The target was a DUF7352 domain-containing protein from Streptosporangiales.

Target sequence: MTTSYKQMFRYAVPIDDNPHLLRLAADPVKVATCTIGTMTPGVEFWAEWRHDVQLAERTFQVFGTGHPVPVNAIHRGTAERDMHGLVWHLYELEPNRG

Starting minibinder: MASEEEEREIRRLVRRLARITRRGATPESRRQMRRLAREVVRLTGASPEIRRLLRAVSDNNLLGHHYVFMVAVRDFARRNGISPDDLIPLELQ

Co-folded model of the target and the binder:
Amino acid sequence: MTTSYKQMFRYAVPIDDNPHLLRLAADPVKVATCTIGTMTPGVEFWAEWRHDVQLAERTFQVFGTGHPVPVNAIHRGTAERDMHGLVWHLYELEPNRG
Amino acid sequence: MASEEEEREIRRLVRRLARITRRGATPESRRQMRRLAREVVRLTGASPEIRRLLRAVSDNNLLGHHYVFMVAVRDFARRNGISPDDLIPLELQ
Repeated sequence: MTTSYKQMFRYAVPIDDNPHLLRLAADPVKVATCTIGTMTPGVEFWAEWRHDVQLAERTFQVFGTGHPVPVNAIHRGTAERDMHGLVWHLYELEPNRG
Repeated sequence: MASEEEEREIRRLVRRLARITRRGATPESRRQMRRLAREVVRLTGASPEIRRLLRAVSDNNLLGHHYVFMVAVRDFARRNGISPDDLIPLELQ
């Protein structure tokens, strides 16, 4: 009687210098650039979702080429050069205790 | 159409951008990046679309201002037949 299906969900992180909390059931796959809403530059990615997997709170931040990245951050993907010729990198940050 | 002086000033602004970028995000570097993005958008004669992007960036968003700066410089280069590699260091691209 267990449902055996999964879905691919899309997520987006704005290109800013802030960490962003997302609730995920799986690791990101396929990272690309996007526009959030009408004008906010962003990075999008996809991750599988399953109803029988508890979502985890995970923190992401986008970095530009040459920008300092915390040494313990985990690279999750680099988008293809965007329409303006820029490259953006998605990193996962270590969780804070608080 | 671009003058030698305009290119020289753009390269000066790119050098400042590179220095600010290496410091990472601080209250000061955020303010400096915002001012730099505003300056380059003016200097490059940025399109209405690029000016709208600048207005949409939150004042304290360092990476957003960096983004707009780079878009403005690359658009200037394209409009003037200049390779972006001649204006922007490769380590920032």

All structures and binding outcomes described here were computed, not measured.

## Step 1: A25G and H66R

A25G and H66R left a weaker predicted binder than the parent, the best design so far, and were dropped. Binder His66, in helix 4, had hydrogen-bonded to and rested against target His67, while the binder's loop residue Ala25 had grazed target Asp17. The variant could not be placed reliably on the target, so neither swap could be singled out.

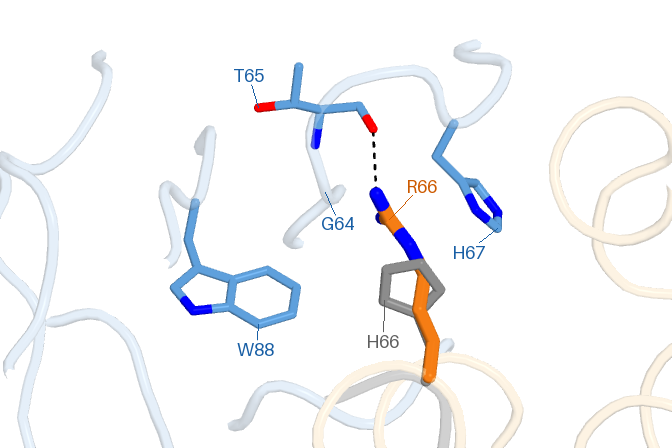
H66R is shown near target His67 and Trp88, with the old side chain gray, the new one orange and target residues blue. These views use one predicted model apiece and draw its polar contacts as dashes; the text follows the consensus of the predictions, so the two can differ.

## Step 2: H66E

Computed against the parent, H66E was flat for binding and was not kept. Binder Glu66 reproduced the histidine's hydrogen bond and packing with target His67, suggesting that another polar side chain could fill this role. Binder Gln93 lost its backbone hydrogen bond to target Arg81, with no evident net cost.

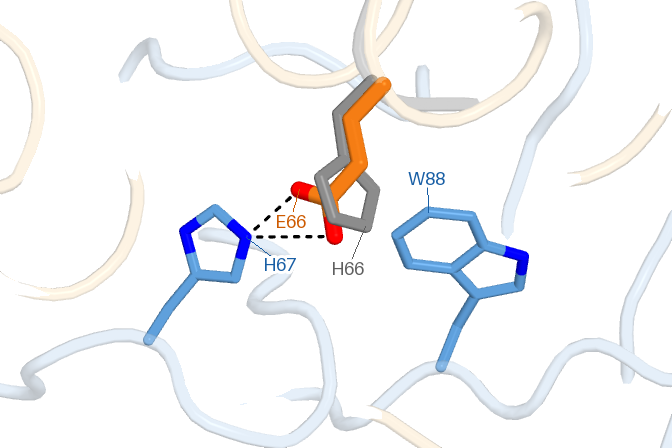
H66E is shown beside target His67 and Trp88.

## Step 3: R30Y and R74T

The model indicated that R30Y with R74T weakened the interface, and the parent stayed. Binder Arg30, in helix 2, had formed a salt bridge with target Asp17. Binder Arg74, in helix 4, had hydrogen-bonded to the target's His84 backbone and lain against its Gly85 and Leu86. Tyrosine lacks the charge and threonine the reach of arginine, so either swap could have mattered, but no dependable complex emerged to tell them apart.

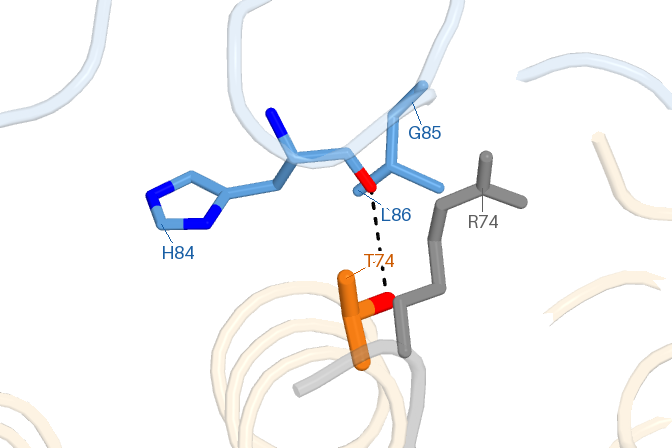
R74T is shown with target His84, Gly85 and Leu86.

## Step 4: L63A and M70R

Of the parent and the L63A, M70R variant, the better predicted binder was the parent, which was retained. On binder helix 4, Leu63 had nestled among target Ile15, Asp16, Asp17, Val62, His67 and Trp88, and Met70 had met target Leu86. No trustworthy binding geometry was found for the variant. Alanine may have left a cavity, or arginine may have brought charge against a nonpolar surface.

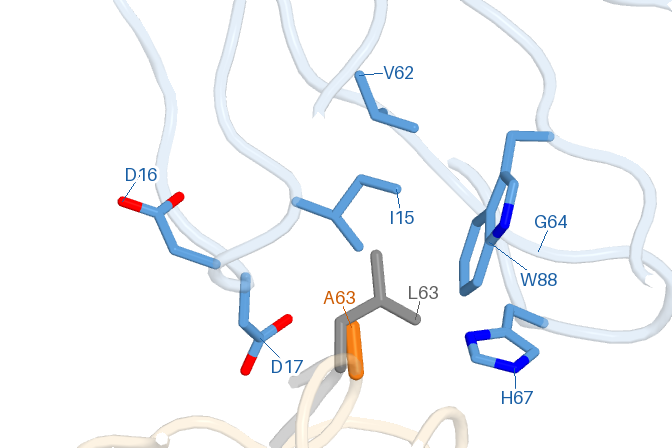
L63A is shown among target Ile15, Asp16, Asp17, Val62, His67 and Trp88.

## Step 5: N61Q and L63H

N61Q and L63H left an about equally good predicted binder and were not carried forward. In a binder loop, Gln61 touched target Asp16 as asparagine had. Binder His63 gave up packing with target Val62 and Trp88 but formed hydrogen bonds to target Asp17, and binder Leu53 gained contact with target Met39. The new interactions may have offset the lost nonpolar ones.

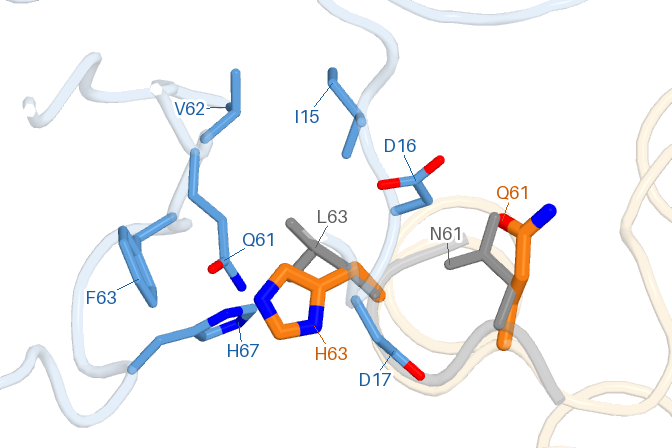
L63H and N61Q are shown near target Ile15, Asp16, Asp17 and His67.

## Step 6: E49G and Y67F

The computed effect of E49G with Y67F was roughly neutral, so the parent stood. Binder position 49, in helix 3, had no persistent target contact before or after. In helix 4, binder Phe67 kept the tyrosine's contacts with target Pro41, Leu86 and Trp88, and lay against target His84 instead of hydrogen-bonding to it. Binder Arg74 lost contact with target Leu86. The ring at 67 appeared to matter more than its hydroxyl.

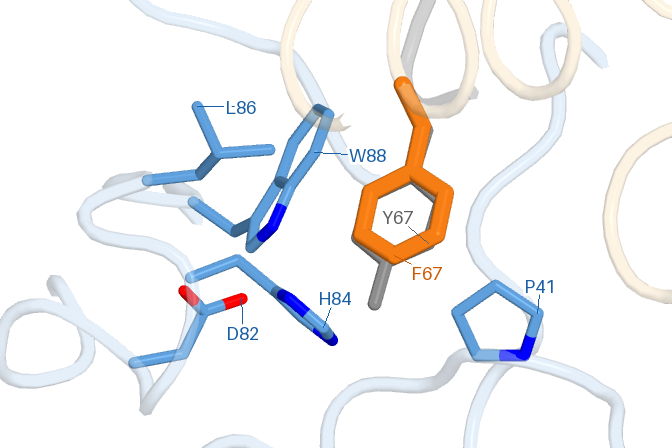
Y67F is shown with target Pro41, His84, Leu86 and Trp88.

## Step 7: H66F

According to the model, H66F strengthened the interface, and the variant became the parent. Binder Phe66 gave up the hydrogen bond to target His67 but still lay against that residue and now reached target Trp88. Binder Arg74 again lost contact with target Leu86. Since glutamate had kept the hydrogen bond without benefit, a nonpolar ring touching both target rings probably suited this site better than a polar partner.

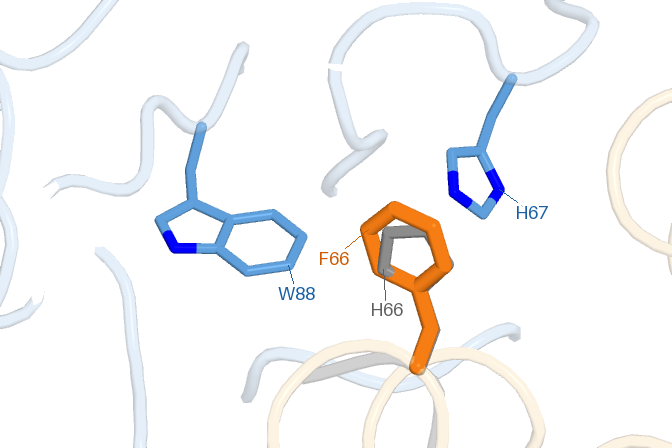
H66F is shown next to target His67 and Trp88.

## Step 8: L63K and L92Y

Between the parent and the L63K, L92Y variant, the better predicted binder was by far the variant, and both swaps were carried forward. Binder Lys63 lost the leucine's contacts with target Ile15 and Trp88, but reached target Phe63 and hydrogen-bonded to the backbone of target Asp16 and Val62. The binder backbone at 62 and 63 also gained hydrogen bonds to target Asp17. In the binder's terminal loop, Tyr92 settled against target Gly66, which leucine had only brushed.

Lysine can pack with its long carbon chain while its amine reaches backbone carbonyls, which plausibly suited this acidic region. The two swaps were not tested separately, however.

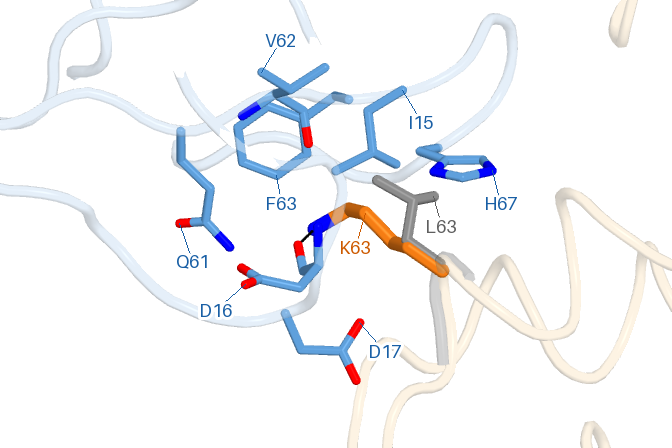
L63K is shown among target Asp16, Asp17, Val62, Phe63 and His67.

## Step 9: Y67F and V71Y

Y67F and V71Y left a much weaker predicted binder and were discarded. Binder Phe67 added contacts with target His84 and Leu86, and binder Tyr71, one helical turn along, met target His84 as valine had. Binder Lys63 gained a salt bridge with target Asp17, but binder Leu53, Lys63 and Phe66 lost target Met39, His67 and Trp88, respectively. Y67F had been tolerated in an earlier parent, so the bulk of Tyr71 was the likelier, though unproven, cause.

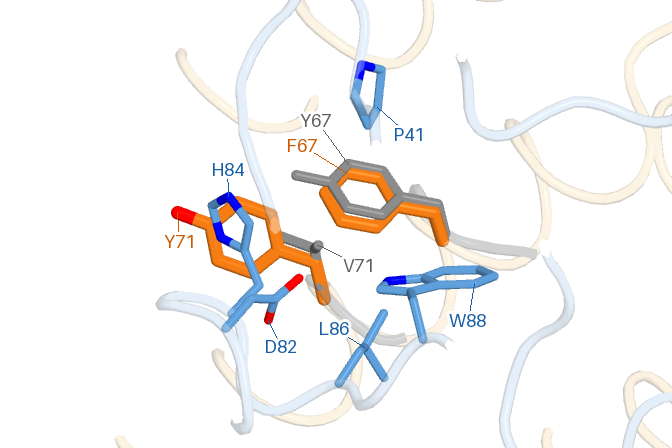
Y67F and V71Y are shown with target Pro41, His84, Leu86 and Trp88.

## Step 10: Q93R

Set against the parent, Q93R was computed to be negative for binding and was rejected. Gln93, the binder's last residue, had made a backbone hydrogen bond to target Arg81. Arginine lost that bond and only skimmed target Thr65, Arg81 and Gly85. Its greater length, or repulsion between the two arginines, may have displaced the chain end.

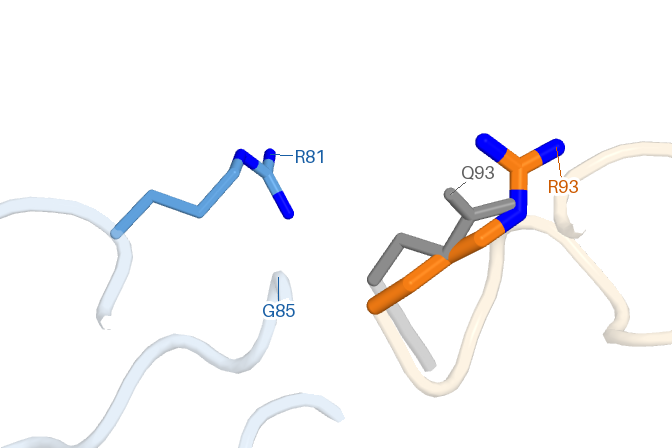
Q93R is shown near target Arg81 and Gly85.

## Step 11: T21Y and L53F

In the model, T21Y with L53F greatly weakened the interface, and the parent was kept. In binder helix 1, Tyr21 retained the threonine's contact with target His67 and added target Gly66. In helix 3, binder Phe53 scarcely reached target Met39, against which leucine had packed. Binder Lys63 gained a salt bridge to target Asp17, and binder Tyr67 a hydrogen bond to target Asp82. The contacts did not readily explain so large a decline.

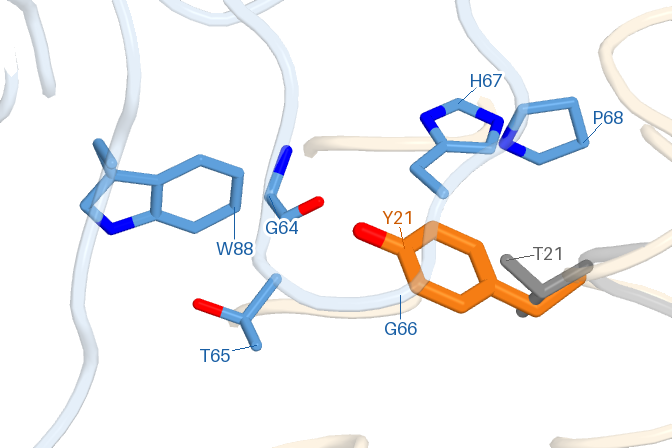
T21Y is shown beside target Gly66, His67 and Pro68.

## Step 12: A25S and Y67H

When the A25S, Y67H variant was compared with the parent, the parent was the better predicted binder and remained in place. Binder Ser25 added a hydrogen bond to target Asp17, which also formed a salt bridge with binder Lys63. The binder's new histidine kept contact with target Pro41 and Trp88 and added target Leu86. These gains did not account for the result, although burying more polar side chains may have carried a cost.

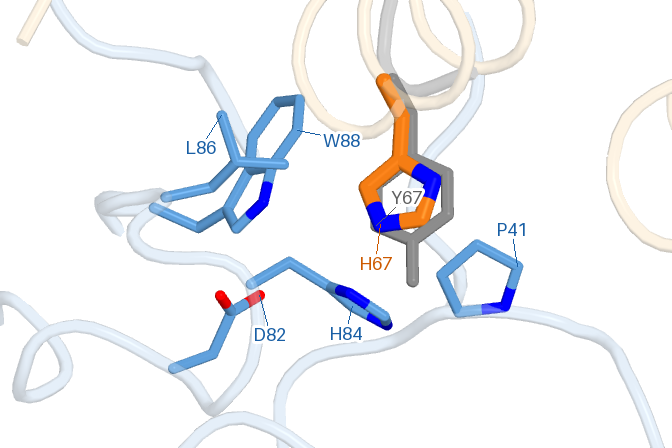
Y67H is shown with target Pro41, Leu86 and Trp88.

## Step 13: A25Y and F66Q

A25Y and F66Q made for a far weaker predicted binder, and neither was kept. Binder Tyr25 left target Asp17 for target Phe63 and Pro68, hydrogen-bonding to the proline's backbone, while binder Arg30 and Lys63 packed against that aspartate. Binder Gln66 restored a hydrogen bond to target His67 but lost target Trp88. This reversed the trade made in step 7 and probably contributed, though the effect of Tyr25 could not be separated.

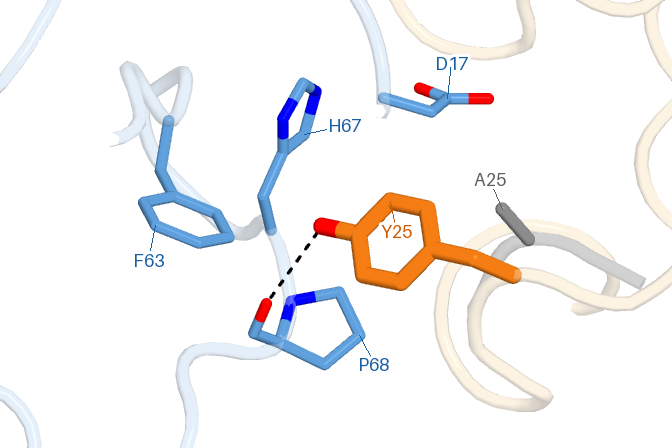
A25Y is shown near target Asp17, Phe63 and Pro68.

## Step 14: L62K and Q93W

For L62K with Q93W, the computed outcome was strongly negative, leaving the parent unchanged. Binder position 62, in helix 4, kept its backbone hydrogen bond to target Asp17. Binder Trp93 lost the backbone bond to target Arg81 and made only glancing contacts, while binder Tyr67 gained a hydrogen bond and packing with target His84. The parallel with Q93R suggested that larger residues fitted the chain end poorly, but L62K may have shared responsibility.

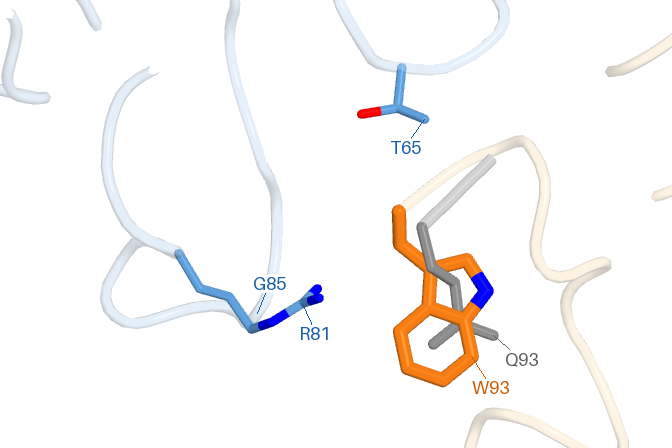
Q93W is shown with target Thr65, Arg81 and Gly85.

## Step 15: R30K and R74Y

The model indicated that R30K with R74Y strengthened the interface, and this variant became the parent. Binder Lys30 touched target Asp17 without the former salt bridge, and binder Lys63 lost its packing with target Val62. Binder Tyr74 lay along target His84, Gly85 and Leu86, hydrogen-bonding to the backbone of Gly85 in place of His84. It also removed a positive charge close to target Arg81. Reduced repulsion and broader packing offered a plausible explanation, although neither swap was isolated.

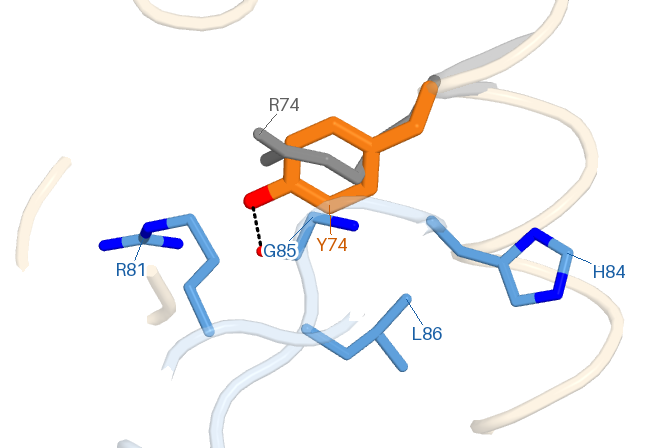
R74Y is shown beside target Arg81, His84, Gly85 and Leu86.

## Step 16: A56L and G64F

Of the parent and the A56L, G64F variant, the parent was predicted to bind better, so both swaps were dropped. Binder Leu56, in helix 3, contacted target Met39 as alanine had. In helix 4, binder Gly64 had lightly touched target Ile15, whereas phenylalanine pressed against target Pro41. Both swaps added bulk and may have crowded the interface, but the contacts showed no clear cause.

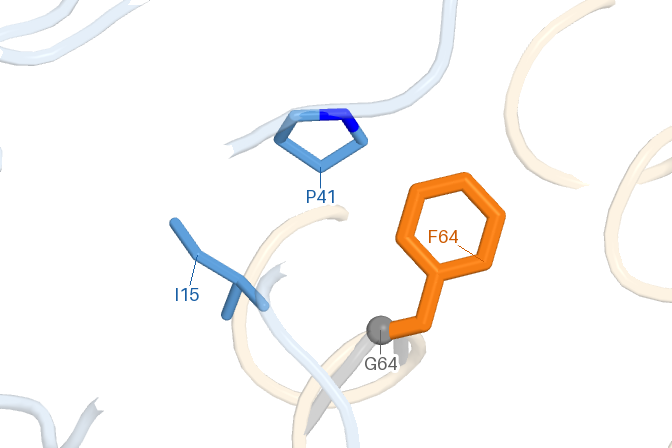
G64F is shown near target Ile15 and Pro41.

## The final design and what the target favored

The best design overall came from step 15 and carried R30K, L63K, H66F, R74Y and L92Y. It was predicted to bind far better than the starting design, with a confidently modelled interface.

Final sequence: MASEEEEREIRRLVRRLARITRRGATPESKRQMRRLAREVVRLTGASPEIRRLLRAVSDNNLKGHFYVFMVAVYDFARRNGISPDDLIPLEYQ

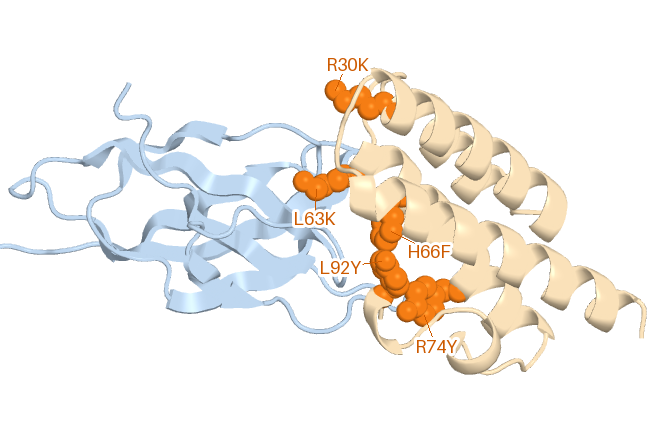
The final complex is shown with the target pale blue, the binder pale orange and side chains that differ from the start as orange spheres.

The predictions favored an interface carried by binder helix 4, with aromatic rings against the target's nonpolar and ring-bearing residues. Binder Phe66 met target His67 and Trp88, binder Tyr67 met target Pro41, Leu86 and Trp88, and binder Tyr74 covered the target loop from His84 to Leu86, supported by binder Met70 and Val71. At binder position 63, the favored designs had lysine, which combined packing with hydrogen bonding to the target backbone. The binder's own backbone bonded to target Asp17 from positions 62 and 63 and to target Arg81 from Gln93, while binder Tyr92 rested on target Gly66.

The predictions argued against polar residues at binder position 66 and arginine at 93. Designs also fared worse with alanine at 63, histidine at 67, arginine at 70, threonine at 74, or added bulk at 21, 25, 53, 56, 64, 71 or 93, although this evidence came largely from paired swaps. Extra hydrogen bonds and salt bridges were not in themselves a reliable sign of better predicted binding.